Side-chain replacements in a nanobody designed against the flagellar protein FliT

The target was the flagellar protein FliT from Rhodobacterales, or possibly one domain of it. The site lay on its helices, where acidic side chains were interspersed with hydrophobic ones. The binder was a nanobody of 115 residues, numbered here sequentially along the chain, as is the target. Every structure and every verdict on binding came from prediction, with a computed interface score standing in for measurement.

Target sequence: MMKLLTDRMLDRWISRLEKISDDLDDEIGWVCQEMVDTEWRLDRDEHDDEEEHVREQVADLGLREVSLWAQIDRAGLLLQKYTEERERRADLSNHARLSEMAMRGEVPA

Starting nanobody: QVQLQESGGGLVQAGGSLRLSCAVSGIDVEDYPMYWYRQAPGKQRELVAIISRFDRILYADSAKGRFTISRDNTKNTVYLQMDNLKPEDTAVYYCNARLGVINYWGQGTQVTVSS

Computed backbone of the complex, before any changes:
């Protein structure tokens, strides 16, 4: 699928994946902070008569964190692949340009 | 066994800088999200920074623009560069790795910023 994308479409996908990754980063940051805040309440016995509910909240946040890391990893892997292909295309284009300059007697500086 | 060892803390005057290190064994730091947290006496632990396995970085609002998380995969070490330090940055700083449901914490390193 990636090999069928034009350079412009590939750049759009890279930009979109970067935005998706930024949004996931914000969410994982919130989940991580909420988890330690919630664990803090358990340690301080702040909600003794609600302990089971607080433990369920921590478990739910843990499952959400695992899911978010899976999404972050998938987005990161795709971003890496698309970026590598875009760099490959840029390298090929630059090599062609330098070869053309050499044929015209221009020396790269 | 996974082990995390923080170092680099100390006493510094406001406006100063410190570089914290977290030496890791038992896992490769390039394969997992790595975290810095801090905890002032009597307060909740707070997230400071995350670096993902693809080098995506997140900072807490209190750290943005002043702190830089990084890692050196050849030394298997995570760093927290702290610049323009303020008294409110005084805390024990912890390195953290999360492998699924298992949390690994370092022992912490004390950072004290005097005015």
């Amino acid at each position: 699928m990636m090999k069928l994308l034009t350079d412009r479409m590939l750049d759009r996908w890279i930009s979109r994946l970067e935005k998706i990754s930024d949004d996931l980063d914000d969410e994982i940051g919130w989940v991580c902070q909420e988890m330690v805040d919630t664990e803090w309440r358990l340690d301080r016995d702040e909600h003794d008569d609600e302990e089971e509910h607080v433990r369920e909240q921590v478990a739910d946040l843990g499952l959400r964190e695992v899911s978010l890391w899976a999404q972050i990893d998938r987005a990161g892997l795709l971003l890496q692949k698309y970026t590598e292909e875009r760099e490959r295309r840029a390298d090929l284009s630059n090599h062609a340009r330098l070869s053309e300059m050499a044929m015209r007697g221009e020396v790269p500086a | 066994q996974v082990q995390l060892q923080e170092s680099g803390g100390g006493l510094v005057q406001a406006g100063g800088s410190l570089r914290l290190s977290c030496a890791v064994s038992g896992i490769d730091v390039e394969d997992y999200p790595m975290y810095w947290y801090r905890q002032a006496p009597g307060k909740q632990r707070e997230l400071v920074a995350i670096i993902s396995r693809f080098d995506r970085i997140l900072y807490a609002d209190s750290a943005k623009g002043r702190f830089t998380i990084s890692r050196d995969n050849t030394k298997n070490t995570v760093y927290l560069q702290m610049d323009n330090l303020k008294p409110e940055d005084t805390a024990v700083y912890y390195c953290n790795a999360r492998l699924g449901v298992i949390n690994y914490w370092g022992q912490g390193t004390q950072v004290t910023v005097s005015s």

In the starting model, binder residues P33 and Y35 of CDR1 and I50 and S52 of CDR2 gathered around target W69. Further along CDR2, F54, R56 and L58 met the target near D73 and D25, while R98 of CDR3 reached target E65. Framework residues Y37, Q44, R45 and L47 lay along the target helix from G29 to W40. This design served as the first lead, and each mutant was made from, and compared with, the current lead.

The first mutant combined F54Y and R56E in CDR2 and was far inferior by the score. In the lead, F54 rested against target D73, G76 and L77, and R56 touched target S21 and formed salt bridges with D22 and D25. The mutant could not be placed on the target with confidence. A glutamate facing those aspartates would probably be repelled, although the added hydroxyl at position 54 may also have contributed.

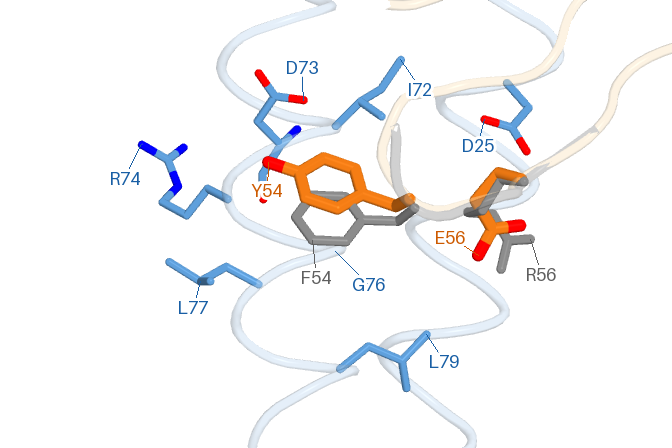
R56E and F54Y laid onto the lead's pose near target D25, D73 and L77, with old side chains in gray, new ones in orange and target residues in blue. The close-ups each come from a single predicted structure, whose polar contacts are dashed; the text goes by what most predictions agree on, which may be fewer bonds.

Pairing Y35I in CDR1 with R56G gave an inferior score. The binder's Y35 had packed against target C32 and W69 and hydrogen-bonded to E65 and W69, whereas isoleucine held no consistent contact. The nanobody adopted a different pose, in which G56 only grazed target G62, L63 and V66. Removing polar anchors from separate loops may have left too little to fix its orientation.

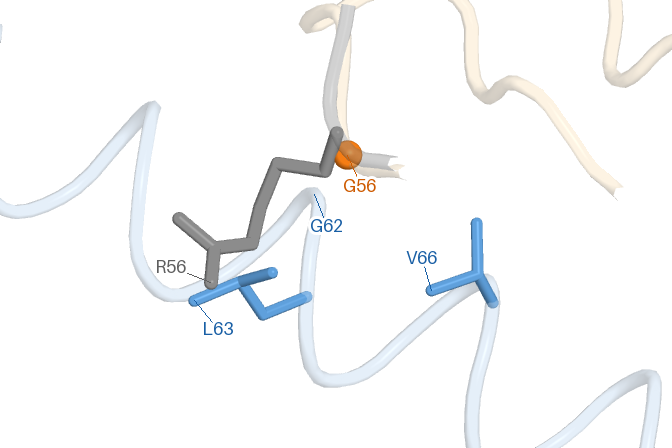
R56G near target G62, L63 and V66, with the old binder laid onto the new pose.

Y35W, made alone, was also inferior. Tryptophan still packed against target C32 and W69, but the tyrosine's hydrogen bonds were gone. CDR3 gained contacts, including a salt bridge from R98 to target E39, while binder Q44 lost target D37 and F54 lost target L77. Aromatic bulk alone therefore seemed insufficient at position 35, where the tyrosine also offered a well-placed hydroxyl.

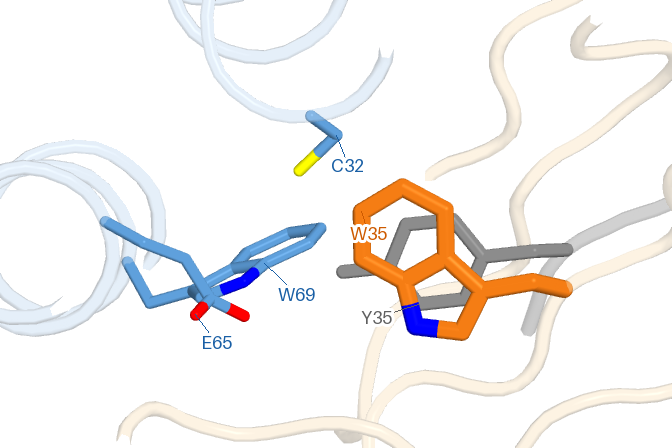
Y35W beside target C32, E65 and W69.

The mutant carrying S52R in CDR2 and R98Q in CDR3 scored far below the current lead. The small S52 had sat against target W69, and R98 had lain along target M35 and E65, forming a salt bridge with the latter. No reliable pose emerged. Arginine may have crowded the tryptophan, and glutamine could not pair charges with E65, but the two effects could not be separated.

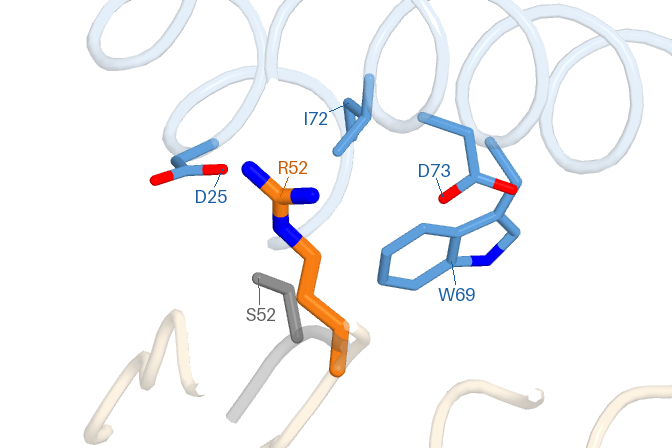
S52R among target D25, W69, I72 and D73.

P33G together with R98H was likewise far inferior, and its placement was uncertain. Glycine removed the proline ring that had rested on target W69 and may have loosened CDR1. Histidine, shorter than arginine and mostly uncharged at neutral pH, was unlikely to preserve the salt bridge to target E65. Either replacement could have caused the decline.

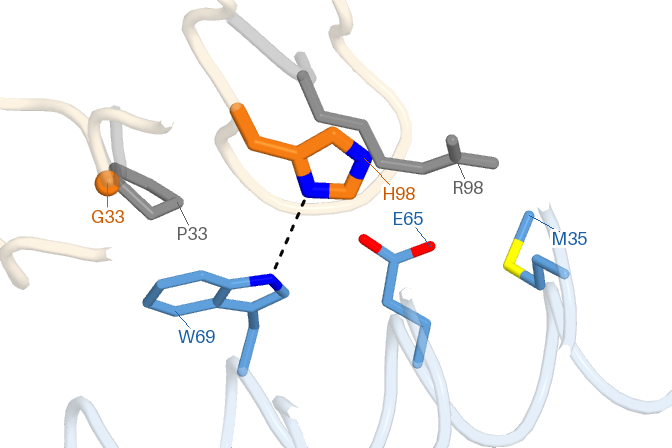
R98H and P33G with target M35, E65 and W69.

By the score, the combination of R56S and R98G was inferior to the lead. Serine kept a hydrogen bond to target D25 in place of the arginine's salt bridges, and G98 scarcely reached target E65. The binder had thus given up positive charge at two separate acidic patches, which a neutral hydrogen bond apparently could not offset.

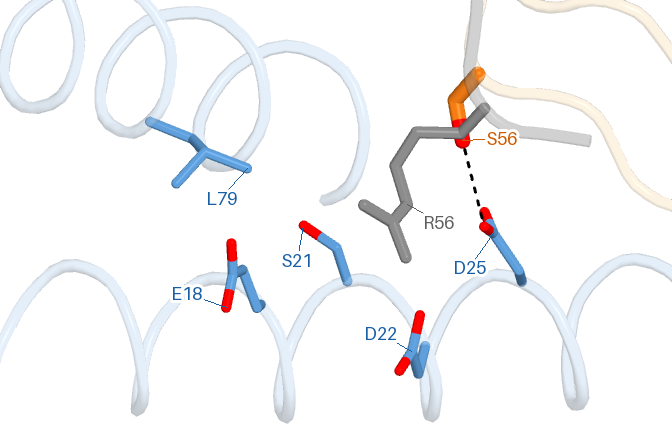
R56S near target S21, D22 and D25.

R98Y left the score essentially unchanged, and the lead was retained. The tyrosine gave up the salt bridge to target E65 and the contact with M35, but packed against E65, V66 and W69. This suggested that a charge at position 98 was dispensable if a broad ring supplied enough packing instead.

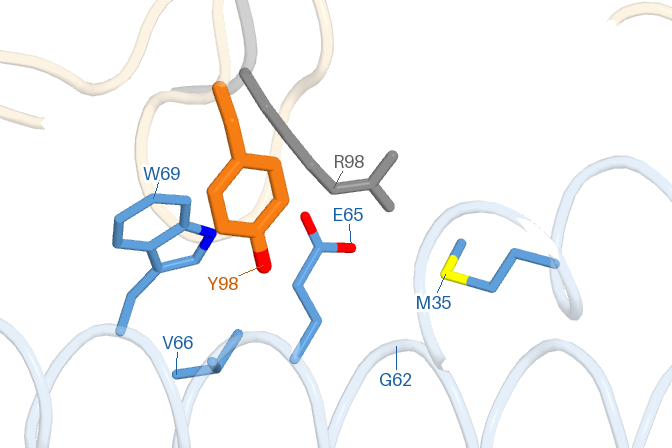
R98Y beside target E65, V66 and W69.

With P33L in CDR1, the design was inferior by the score. Leucine packed on target W69 as proline had, and the losses appeared elsewhere: binder Y35 no longer packed on W69, F54 left target L77, and R56 lost its salt bridge to target D22. The branched side chain may have shifted how the loops sat on the helices.

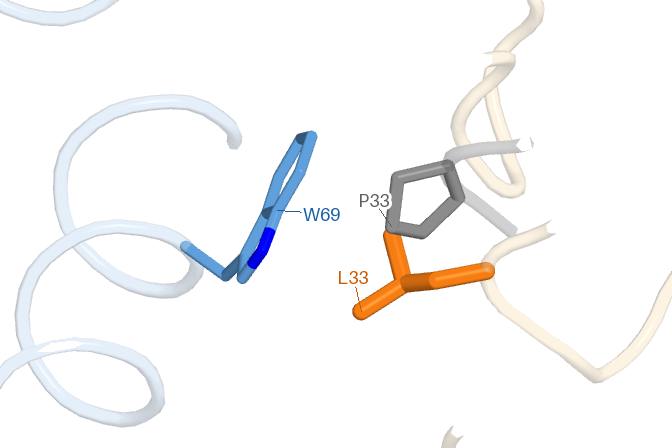
P33L against target W69.

F54Y was tried again, now with R56L, and the mutant proved inferior. The prediction did not settle on a trustworthy pose. Leucine had no charge to offer target D22 and D25, and tyrosine brought a polar group to a position that had packed against target G76 and L77. Since F54Y had again been accompanied by loss of the arginine, its own effect remained unknown.

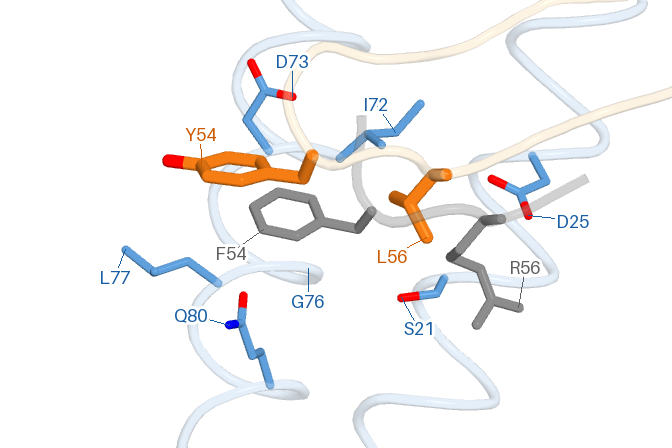
F54Y and R56L near target D25, D73, G76 and L77.

The single replacement R56M scored as inferior too. Methionine is long and flexible like arginine, yet it only brushed target D25 and formed no salt bridges, and binder Q44 lost its packing on target D37. Because this mutant isolated position 56, it gave the clearest indication that the arginine's charged end mattered and that length could not substitute for it.

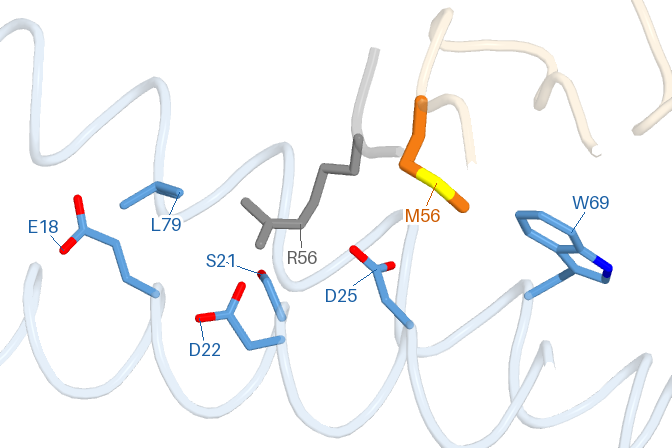
R56M near target S21, D22 and D25.

A mutant with I50V and L58Q, both in CDR2, was about level with the lead and was not adopted. Valine maintained the packing on target W69, while glutamine only skimmed target D25 and D26, where leucine had rested on D25. Binder Y35 lost its hydrogen bond to target E65 and its packing on W69, but R98 gained a salt bridge to target E39 and L99 reached W69. Such gains and losses may have roughly cancelled.

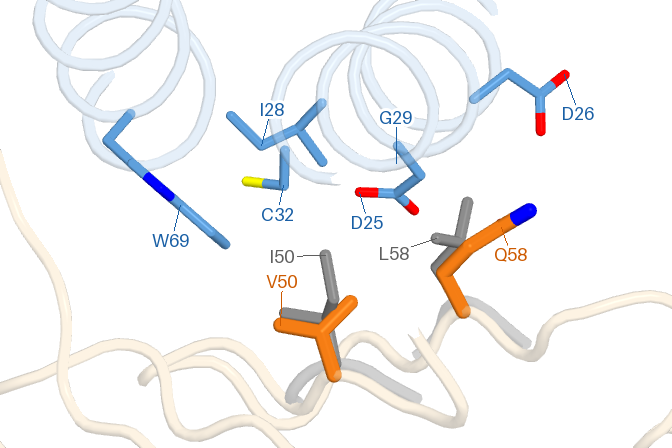
L58Q and I50V with target D25, D26 and W69.

R98K in CDR3 was superior by the score and became the current lead. Lysine preserved both the salt bridge and the packing with target E65, though it no longer touched target M35. Its compact charged tip may have fitted beside the glutamate more easily than the broad guanidinium group, but the contacts alone did not explain the gain.

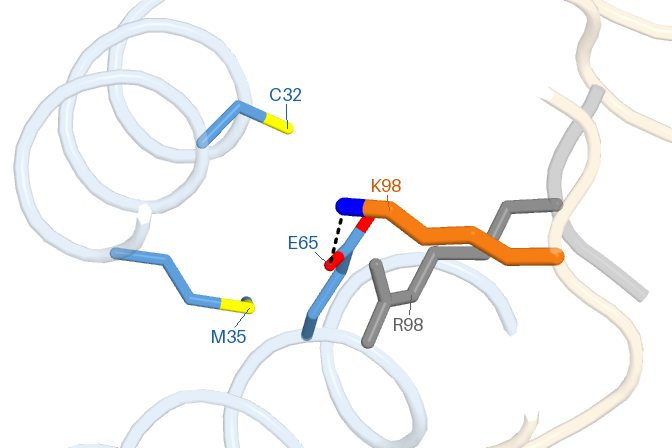
R98K near target C32, M35 and E65.

Adding R56D and L58Q to this lead produced a far inferior design. R56 had still been paired with target D22 and D25, and L58 had packed on target D25 and G29, but the mutant had no dependable pose. As L58Q had been tolerated alongside I50V, the likelier cause was the aspartate, which set a negative charge against the acidic patch.

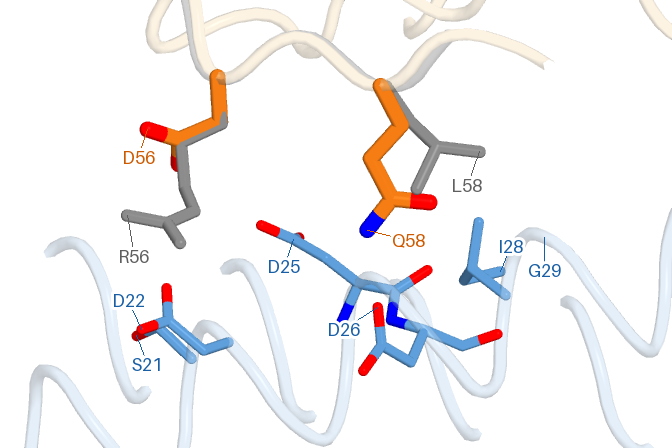
R56D and L58Q laid onto the lead's pose near target D22, D25 and G29.

The next mutant, P33H with F54L, scored as superior and took over as the lead, with K98 retained. Histidine packed on target W69, and leucine stayed against target D73 without reaching G76 or L77. Binder R56 lost its contact with target S21, and K98 its packing on E65. A flat imidazole might suit the tryptophan better than proline or leucine did, but the contacts showed no obvious gain, and neither replacement could be credited separately.

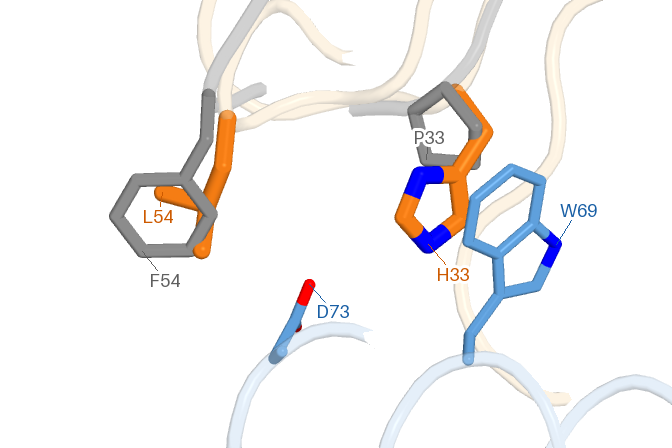
F54L and P33H beside target D73 and W69, with the old binder laid onto the new pose.

R53Y and R56D, made together in CDR2, were far inferior by the score. In the current lead, R53 formed a salt bridge with target D73 and R56 formed one with target D25. Tyrosine reduced the former to a hydrogen bond, and D56 lost D25 and made only glancing contact with target I72. The loop's net charge had swung sharply negative, probably a poor match for this acidic surface.

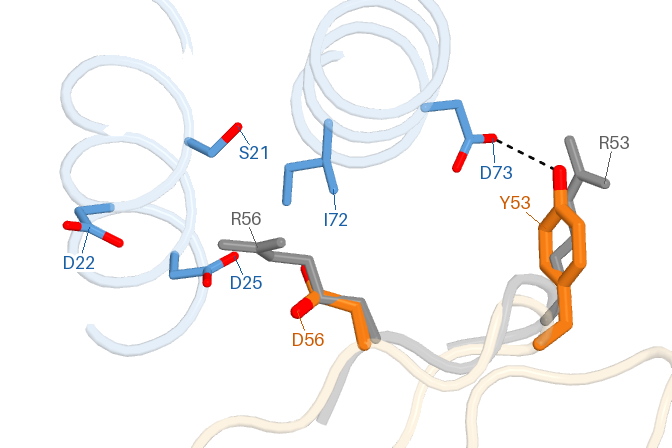
R56D and R53Y near target D22, D25, I72 and D73.

H33R in CDR1 also fell far below the lead. Arginine kept the packing on target W69 and added a salt bridge to target E65, while binder R56 gained target I72 and L58 gained W69. However, the neighbouring binder Y35 lost its hydrogen bond to W69. The long side chain may have disturbed a region already served by Y35 and K98, although the contacts did not account for so large a drop.

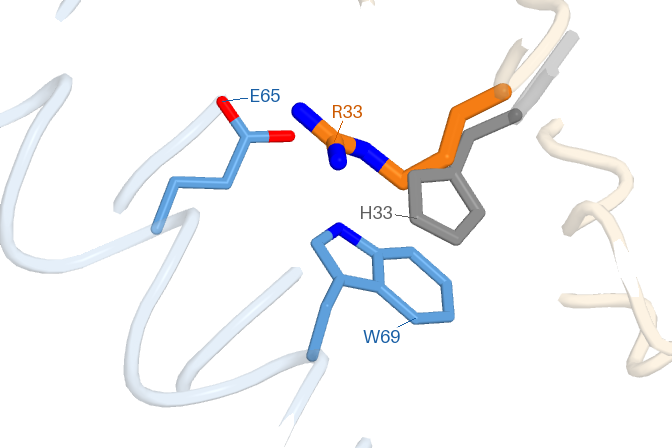
H33R with target E65 and W69.

S52G combined with L58I in CDR2 was superior by the score and was adopted. Glycine made only faint contact with target W69, where serine had packed, and isoleucine rested on target D25 as leucine had. Elsewhere in the loop, L54 gained packing on target L77 and R56 on target I72. Removing the serine side chain may have let CDR2 settle closer to the helix, though the isoleucine could equally have contributed.

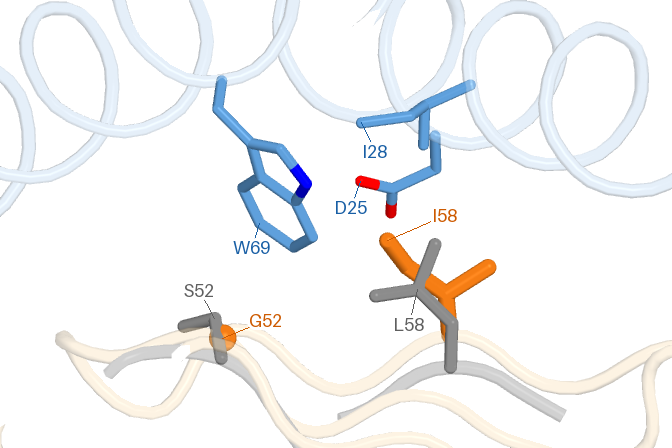
L58I and S52G near target D25, I28 and W69.

That mutant was the best design overall. It carried P33H, S52G, F54L, L58I and R98K, was far superior to the starting nanobody by the score, and had a confidently predicted interface.

Final nanobody: QVQLQESGGGLVQAGGSLRLSCAVSGIDVEDYHMYWYRQAPGKQRELVAIIGRLDRIIYADSAKGRFTISRDNTKNTVYLQMDNLKPEDTAVYYCNAKLGVINYWGQGTQVTVSS

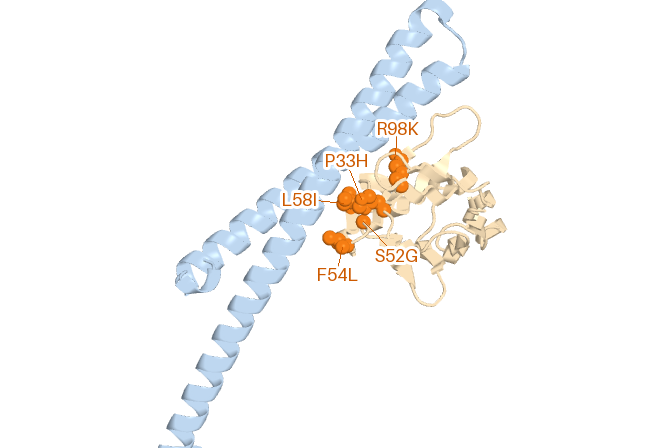
The final complex, with the target in pale blue, the binder in pale orange and the side chains that differ from the start as orange spheres.

Taken together, the predictions favored a binder that met the target's acidic patches with positive charge and fitted closely around target W69. Arginine at binder position 56, paired with target D22 and D25, had the strongest support: every mutant lacking it was inferior, and those with an acid there were far inferior. R53 paired with target D73, although it was never tested alone. At position 98, facing target E65, lysine was preferred, with arginine and tyrosine about equal behind it. Position 35 favored tyrosine, which packed on target C32 and hydrogen-bonded to E65 and W69.

Against W69, the best design placed H33 and I50, with glycine at position 52, while the aliphatic L54 and I58 covered target L77 and D25. The histidine, glycine, leucine and new isoleucine had each been introduced as part of a pair. Framework Y37, Q44, R45 and L47 completed the interface along target G29 to W40 and were never varied. The predictions argued against neutral or acidic residues at position 56, against giving up the tyrosine at 35, and against leucine or arginine at 33, where even an added salt bridge came with much weaker predicted binding.